Nanobody substitutions against an AraC-family regulator

How does a binder cover a surface where nonpolar side chains lie among charged ones? Burying the first kind is generally favorable, while taking water away from the second is costly unless a polar partner replaces it. This is the problem posed by a largely helical site on an AraC-family transcriptional regulator from Pseudomonadota.

Target sequence, possibly one domain of the protein: MLRVARALIDDPADARAIDAWAALACVSERTLSRRFVEETGFSFRVWRQRAKLMRALEMLAEGQAVTTIALDLGYATASGFIALFRRTFGEPPAAYRADVIDAGRVDP

Starting nanobody sequence: EVQVVESGGGLVQPGGSLRLSCAASGFNSHGIIVFMGWYRQAPGNQHERVAIISYYGTTNYPDSVKGRFTISRDNAKNTGYLQMNSLKSEDTAVYYCAASLFGVELRWYWGQGTQVTVSS

In silico complex, binder last:
Amino acid sequence: MLRVARALIDDPADARAIDAWAALACVSERTLSRRFVEETGFSFRVWRQRAKLMRALEMLAEGQAVTTIALDLGYATASGFIALFRRTFGEPPAAYRADVIDAGRVDP
Amino acid sequence: EVQVVESGGGLVQPGGSLRLSCAASGFNSHGIIVFMGWYRQAPGNQHERVAIISYYGTTNYPDSVKGRFTISRDNAKNTGYLQMNSLKSEDTAVYYCAASLFGVELRWYWGQGTQVTVSS
């Protein structure tokens, strides 16, 4: 997996733009952008959103409040975060928290 | 093709220990394992969750194993582990590893299971 994509997963709060990441990787922004889609199937922007949502899943499992999660991940409002979360996972964060903690959503 | 494979099962005496391993493979760079978990099923019973760990290291255990079982994972190797200490006859079951993969959607994948038998 592309190192930039992994770094975003490991630290979703990293606010560096794609040009900064391209400089660190010693490639052009165009090259990084192309490789990003090839390697992840998502644009840099969408991948960053997914990285934030992965962190949100853990913060939910830790019992953090949805409003705290939204603000810590850089969303302007809790409702904007809730809408994106629901669109991505099919249910709001509060409902998903119960399922994740219990792990009862998924059976063999 | 995504595969989840358990190992480390066996026969132990009560009070003994076992370490189970879970290796996940067969996914492309699009997929990240969000959760790894261990579930068990004794004959005639339903599946029971015994441990779950997130990508970032958050764990959860039911009271029946809390303090005796420890889950861990190595994200670089896509491998998870279950350390089982102070084993009791009630822990006898087939143990399954499960992994949730965040690719296009969040999906759970299950291994075939490994037998753990606690018997004097």

All structures and changes in binding described here come from computation, and none has been measured. Residues are numbered sequentially along each chain, without an antibody numbering scheme. Substitutions are always in the binder, and each mutant is compared with the baseline, the best design up to that point.

1. What happens with F102R, in CDR3, where the phenylalanine rests against target R50, M54, T88 and F89? Prediction: The mutant ranks far lower than the starting design, which remains the baseline. No reliable bound structure emerges. A positive charge is probably ill suited to a mostly nonpolar patch that already has the target's R50 at its edge.

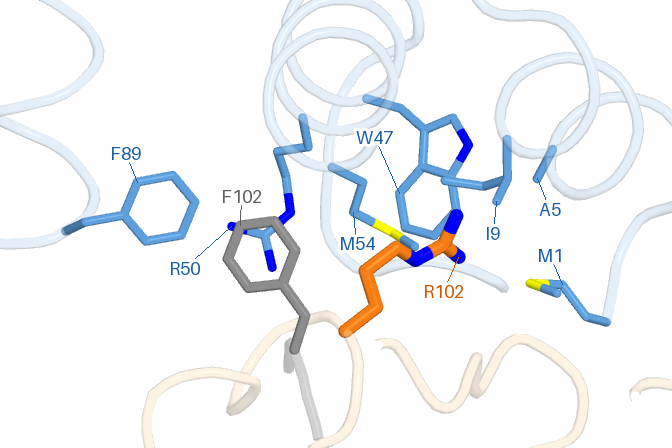
F102R laid onto the earlier pose near target W47, R50, M54 and F89, with the old side chain gray, the new one orange and target residues blue. Dashes in these pictures mark polar contacts in a single prediction; a bond that most other predictions lack is treated as absent in the text.

2. In CDR2, binder Y56 hydrogen bonds to the backbone of target I9 and lies against target M54, R55 and E58. What does removing its hydroxyl with Y56F do? Prediction: Predicted affinity falls, and the baseline stands. The model cannot place this mutant with confidence, but losing the side chain's hydrogen bond is a plausible cause.

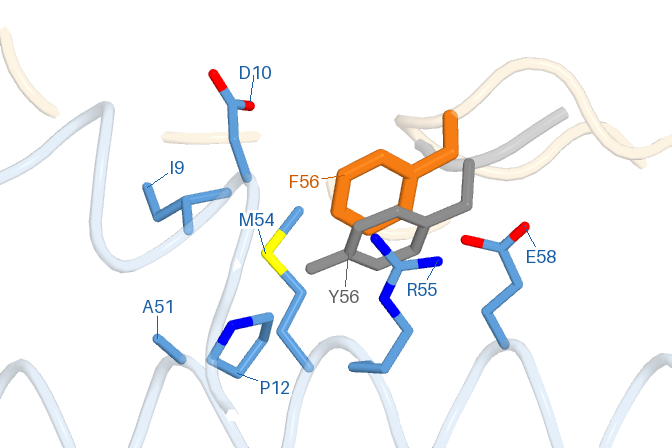
Y56F beside target I9, M54, R55 and E58.

3. What if Y56R puts a long, positive side chain in place of that same tyrosine? Prediction: Predicted affinity rises sharply, and this mutant becomes the baseline. Binder R56 hydrogen bonds to the backbones of target I9 and D10 and forms both a salt bridge and a backbone hydrogen bond with target E58. These gains seem to outweigh the nearby like charge of target R55 and the loss of binder T58's contacts with target E58.

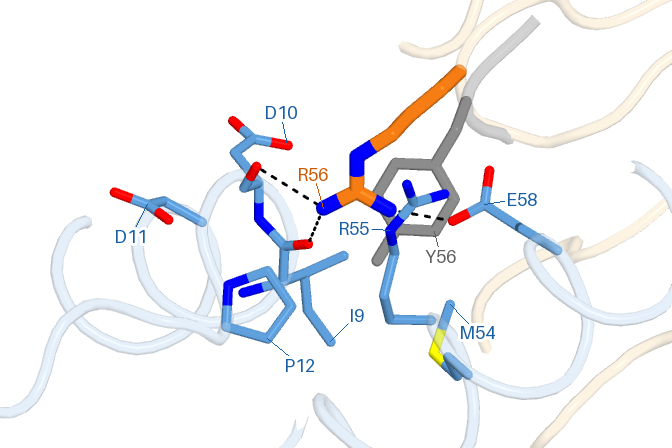
Y56R among target I9, D10, R55 and E58.

4. Binder I32 in CDR1 touches target M54, and binder W108 in CDR3 touches target V100 and V106. How do I32V and W108F fare together? Prediction: The pair ranks far lower and is dropped. No dependable pose is found. Both side chains shrink, which may loosen nonpolar packing, but their effects cannot be separated.

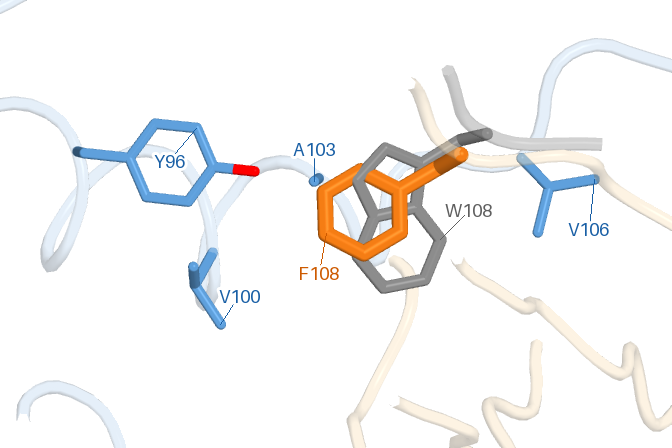
W108F near target Y96, V100, A103 and V106.

5. What follows from H30Q, in CDR1, where the histidine hydrogen bonds to the backbone of target T40 and contacts target T40 and F42? Prediction: Predicted affinity is essentially unchanged, so the baseline keeps histidine. Glutamine retains the packing without the hydrogen bond, suggesting that this bond contributes little.

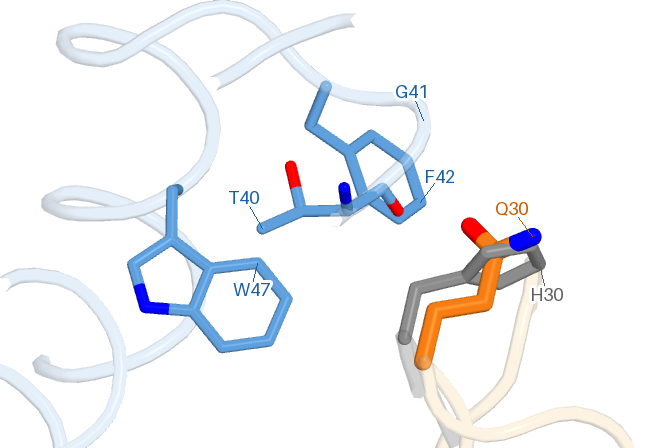
H30Q next to target T40, G41, F42 and W47.

6. Binder R56 bonds with target I9, D10 and E58. How does the nonpolar substitution R56L compare? Prediction: There is a large fall in predicted affinity, and arginine stays. The bound arrangement is uncertain. Leucine's side chain can form neither hydrogen bonds nor a salt bridge, which likely accounts for the loss.

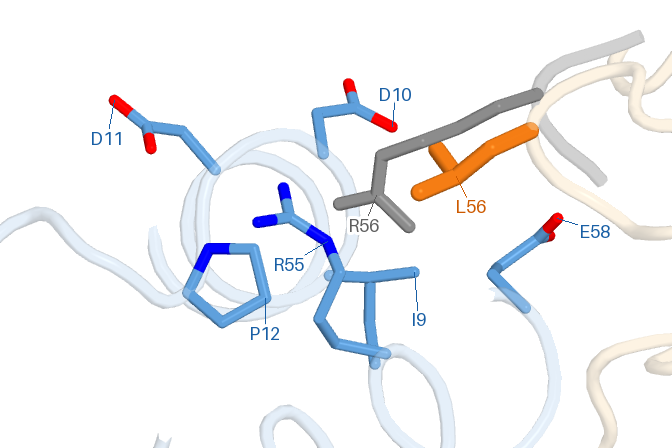
R56L with target I9, D10, R55 and E58.

7. What if H30G removes the side chain that lies against target T40 and F42 altogether? Prediction: The mutant ranks higher, and H30G joins Y56R in the baseline. The backbone of binder G30 now hydrogen bonds to target R50, and binder I32 reaches target W47, although binder F102 loses touch with target M54. Glycine's small size and flexibility may let CDR1 settle in a way that histidine and glutamine do not.

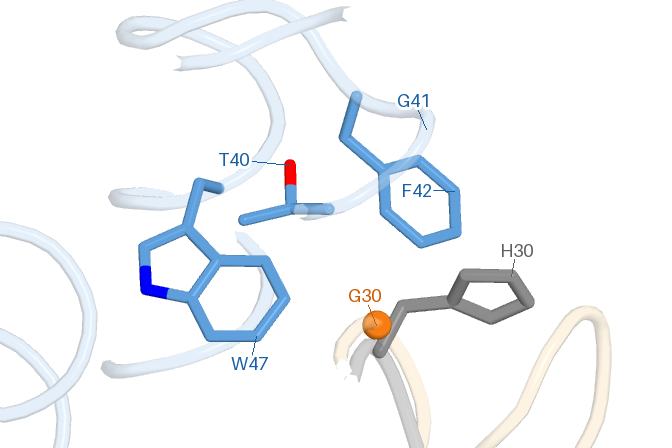
H30G beside target T40, G41, F42 and W47.

8. Binder F102 contacts target R50, T88 and F89, while binder W108 covers target V100 and V106. What comes of combining F102Y and W108M? Prediction: Predicted affinity falls steeply, and neither is kept. The pose shifts, with binder Y102 lying among target I9, W47, R50, A51 and M54 and hydrogen bonding to the backbone of that W47. Binder M108 only grazes the target, and binder G30 and I32 lose contacts. The tyrosine may be displacing CDR1, though either substitution could be responsible.

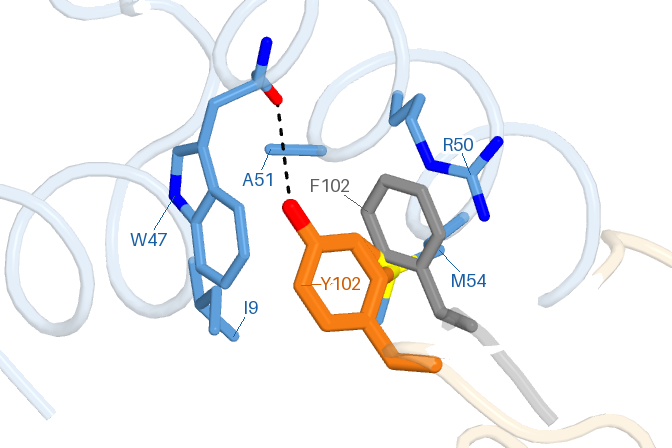
F102Y near target I9, W47, R50 and M54, with the old binder laid onto the new pose.

9. Binder E105 in CDR3 has no lasting contact with the target. Does E105G matter? Prediction: The ranking holds about level, and the baseline is retained. The glycine brushes target T88 and F89, while small gains and losses elsewhere appear to cancel. The glutamate probably adds little to this interface.

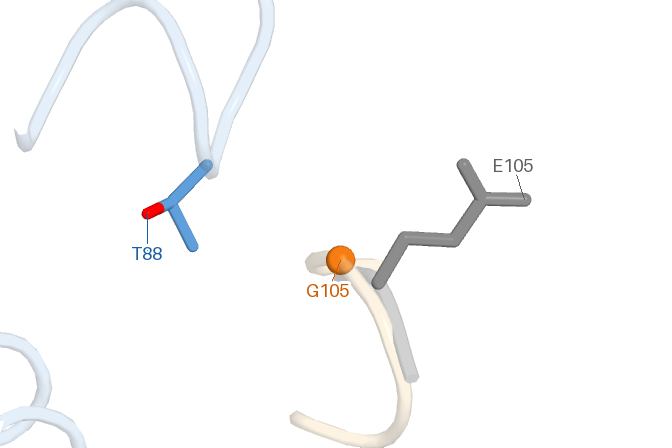
E105G near target T88.

10. What is the effect of V34M, which lengthens a CDR1 side chain seated on target M54 and L57? Prediction: This mutant ranks far lower, so valine remains. Methionine touches the same residues, but the backbones of binder G30 and F102 lose their hydrogen bonds to target R50, and binder R49 loses its bond to the backbone of target V100. The extra bulk may hold neighboring parts of the binder away from the surface.

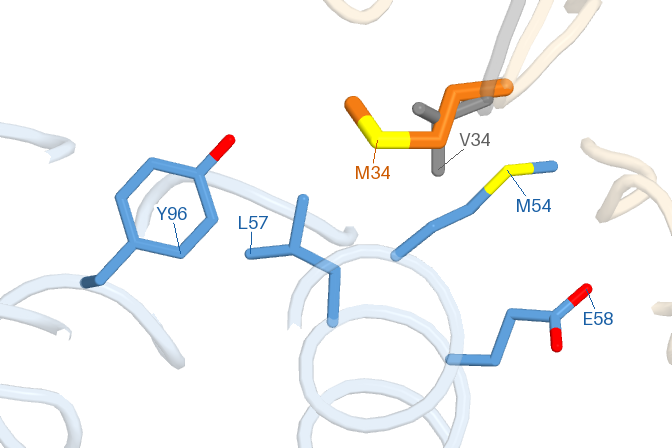
V34M with target M54, L57, E58 and Y96.

11. With glycine now at binder position 30, how does R56Y fare in place of the arginine that engages target I9, D10 and E58? Prediction: Predicted affinity falls a long way, and the baseline is unchanged. Tyrosine bonds to the backbone of target I9 and lies against target P12, M54, R55 and E58. That broader packing apparently cannot replace the salt bridge and the bond to target D10.

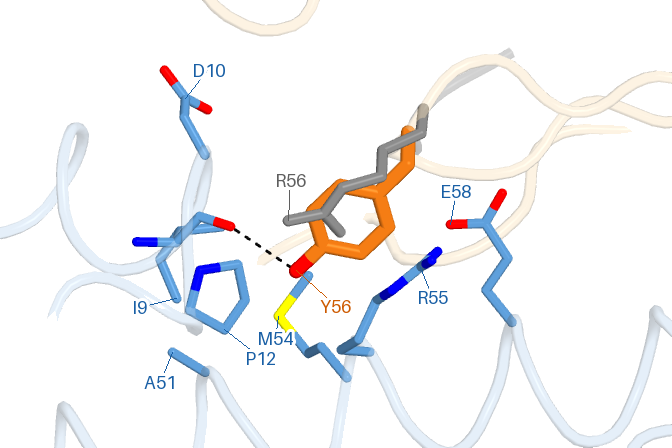
R56Y among target I9, P12, M54, R55 and E58.

12. And R56I, which sets a branched hydrocarbon where arginine meets those same partners? Prediction: It ranks far lower and is set aside. Isoleucine keeps only packing and a backbone hydrogen bond with target E58, and binder G30 and F102 lose their bonds to target R50. As with leucine, the missing charge and side-chain hydrogen bonds are the likely cause.

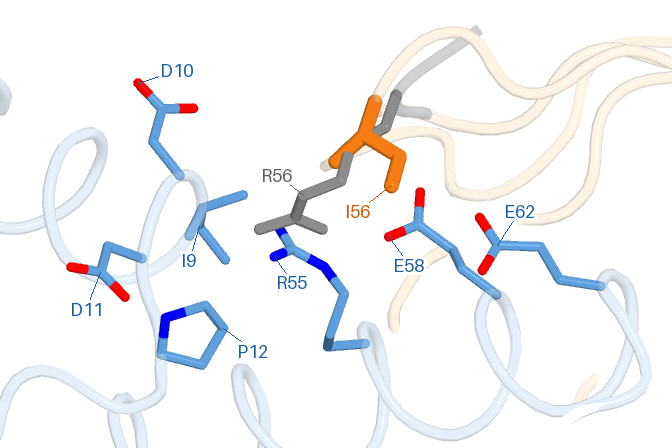
R56I near target D10, R55, E58 and E62.

13. Binder Y55 in CDR2 rests on target I9 and M54, with its backbone bonded to target E58. What does Y55R do? Prediction: Predicted affinity falls, and tyrosine stays. The new arginine keeps those contacts and forms a salt bridge with target D10, but it sits near the positive target R6. Binder R56 also loses its salt bridge to target E58, so the new ion pair may cost more than it brings.

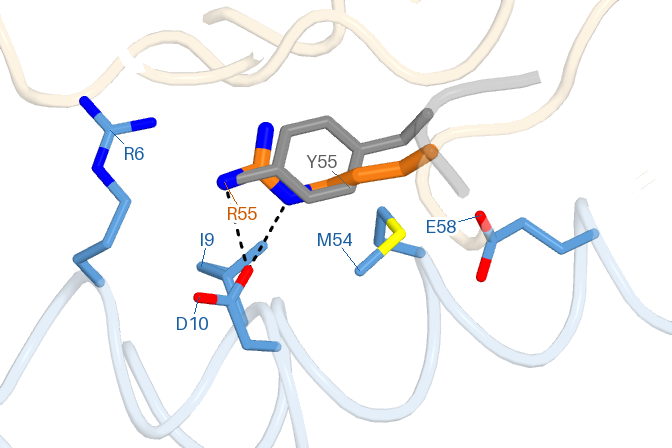
Y55R with target R6, I9, D10, M54 and E58.

14. How does Y55Q, a neutral polar replacement for that ring on target I9 and M54, compare? Prediction: The mutant ranks far lower and is not carried forward. The model settles on no trustworthy complex. Flexible glutamine may give up the ring's packing without gaining anything in return, but there are no contacts to confirm this.

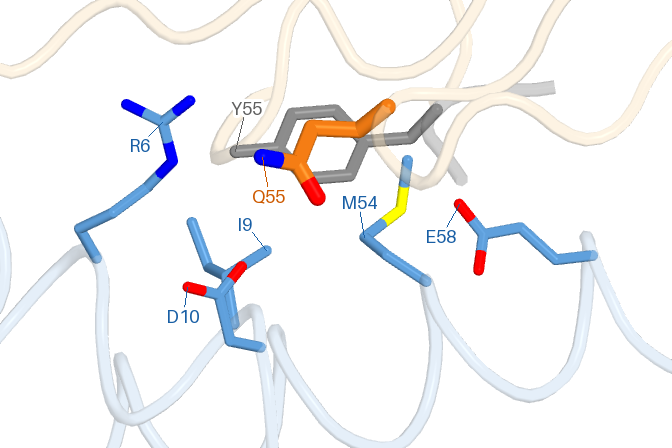
Y55Q beside target R6, I9, D10 and M54.

15. What if F102L keeps a nonpolar side chain but removes the aromatic ring that meets target R50, T88 and F89? Prediction: Leucine ranks lower, leaving phenylalanine in place. It touches target R50, M54 and F89 but no longer target T88, and binder S54 loses its hydrogen bond to target E58. A broad, flat ring probably fills this patch more fully.

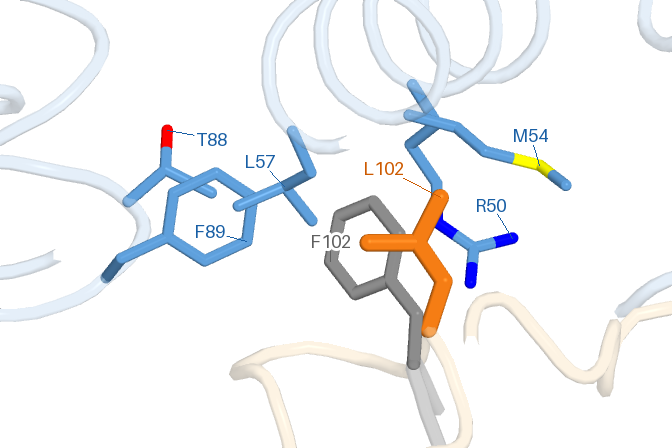
F102L among target R50, M54, T88 and F89.

16. Binder R56 pairs with target E58, and binder W108 lies on target V100 and V106. What happens when R56Y comes with W108D? Prediction: Predicted affinity falls, and both are discarded. Tyrosine again bonds to the backbone of target I9 without a salt bridge, while aspartate touches target I101. The fall is smaller than for R56Y alone on this baseline, which hints that binder position 108 does not strictly need tryptophan.

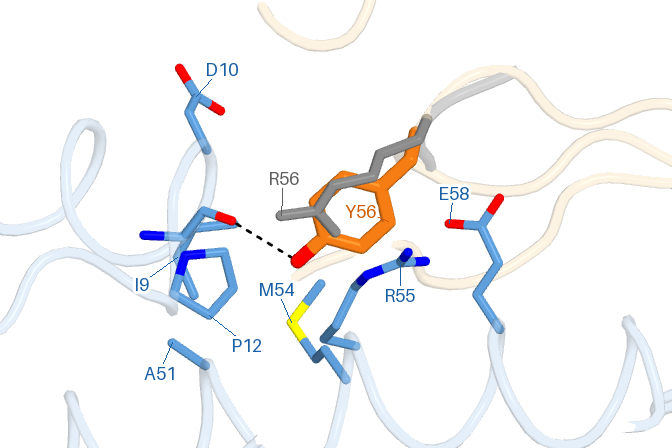
R56Y next to target I9, D10, P12, R55 and E58.

17. Binder G30 bonds through its backbone to target R50, and binder V34 sits on target M54 and L57. How do G30L and V34L fare together? Prediction: The double mutant ranks far lower, and the baseline holds. Binder L30 contacts target L2, T40 and W47, and binder L34 adds target E58. However, the bonds from binder G30 and F102 to target R50 disappear, as does the one from binder S29 to target E39. Crowding is plausible, though it cannot be assigned to either leucine.

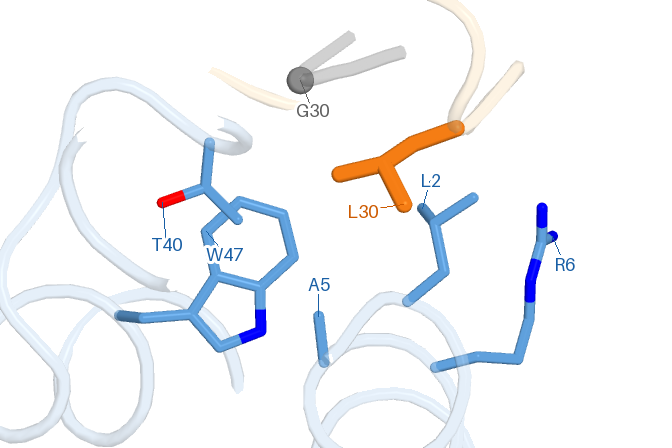
G30L near target L2, T40 and W47, with the old binder laid onto the new pose.

18. Binder Y55 lies on target I9 and M54, and binder L106 in CDR3 meets target L57, F89 and Y96. What do Y55T and L106H do together? Prediction: Predicted affinity rises, and both enter the baseline. Threonine gives up the ring's packing but adds a side-chain hydrogen bond to target E58. Histidine keeps leucine's partners and adds a hydrogen bond to target Y96, while binder I52 gains contact with target I101. Either new bond could help, and neither substitution is tested alone.

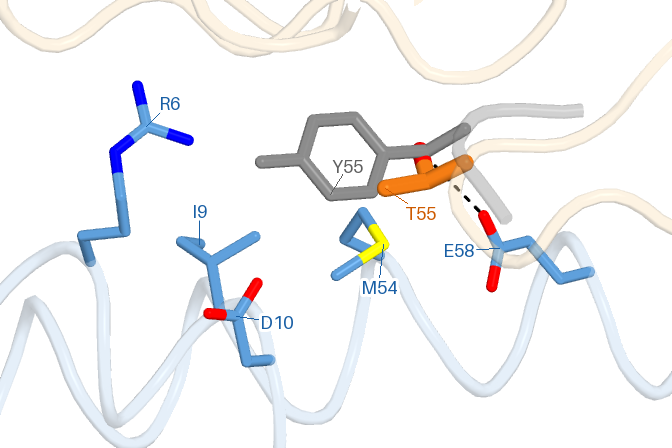
Y55T with target R6, I9, D10, M54 and E58.

19. In this baseline, binder R56 lies against target R55 and forms its salt bridge with target E62. What does R56Y do in that setting? Prediction: Predicted affinity falls sharply, and arginine is retained. No convincing pose is obtained. The result is consistent with a positive charge being useful here even when its acidic partner changes.

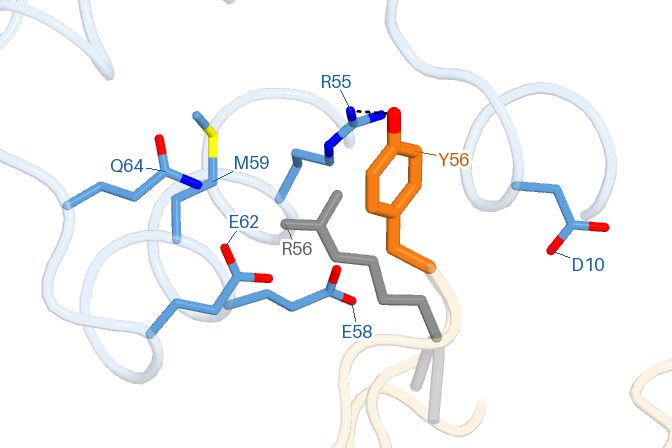
R56Y near target R55, E58, E62 and Q64.

The best design overall is mutant 18, which carries H30G, Y55T, Y56R and L106H. It ranks far higher than the start, and its interface is modelled with confidence.

Final sequence: EVQVVESGGGLVQPGGSLRLSCAASGFNSGGIIVFMGWYRQAPGNQHERVAIISTRGTTNYPDSVKGRFTISRDNAKNTGYLQMNSLKSEDTAVYYCAASLFGVEHRWYWGQGTQVTVSS

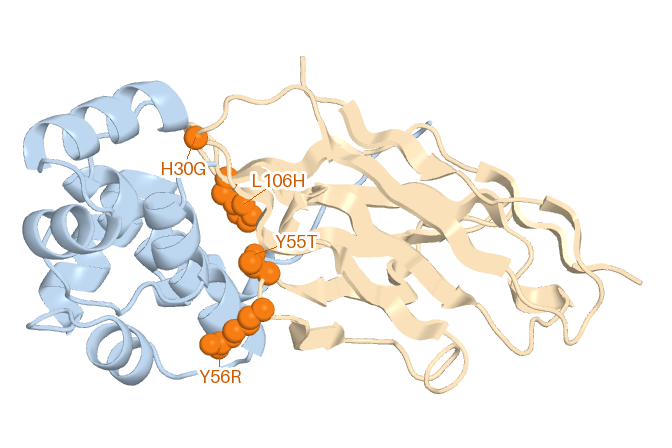
The whole final complex, with the target pale blue, the binder pale orange and the side chains that differ from the start as orange spheres.

What does this target want from a binder? The predictions favor a closely fitted nonpolar center. Binder I32, V34 and F35 cover the surface around target M54 and L57, and binder F102 lies among target R50, L53, M54, T88 and F89. Phenylalanine is preferred to leucine at binder position 102 and strongly preferred to arginine, while compact valine is strongly preferred to methionine at position 34. Glycine is favored at binder position 30, where its backbone joins those of binder F102 and G103 in hydrogen bonding to target R50.

Around that center, the predictions favor well-placed polar groups. The clearest case is arginine at binder position 56, within reach of target E58 or E62. Threonine at binder position 55 and histidine at 106, which bond to target E58 and Y96 respectively, are supported only as a pair. Binder position 105 tolerates glycine, and the needs of position 108 remain unsettled because it never changes alone.

The predictions argue against aromatic or aliphatic replacements for binder R56, arginine or glutamine at binder position 55, a positive charge at 102, and added CDR1 bulk that disturbs the backbone hydrogen bonds to target R50.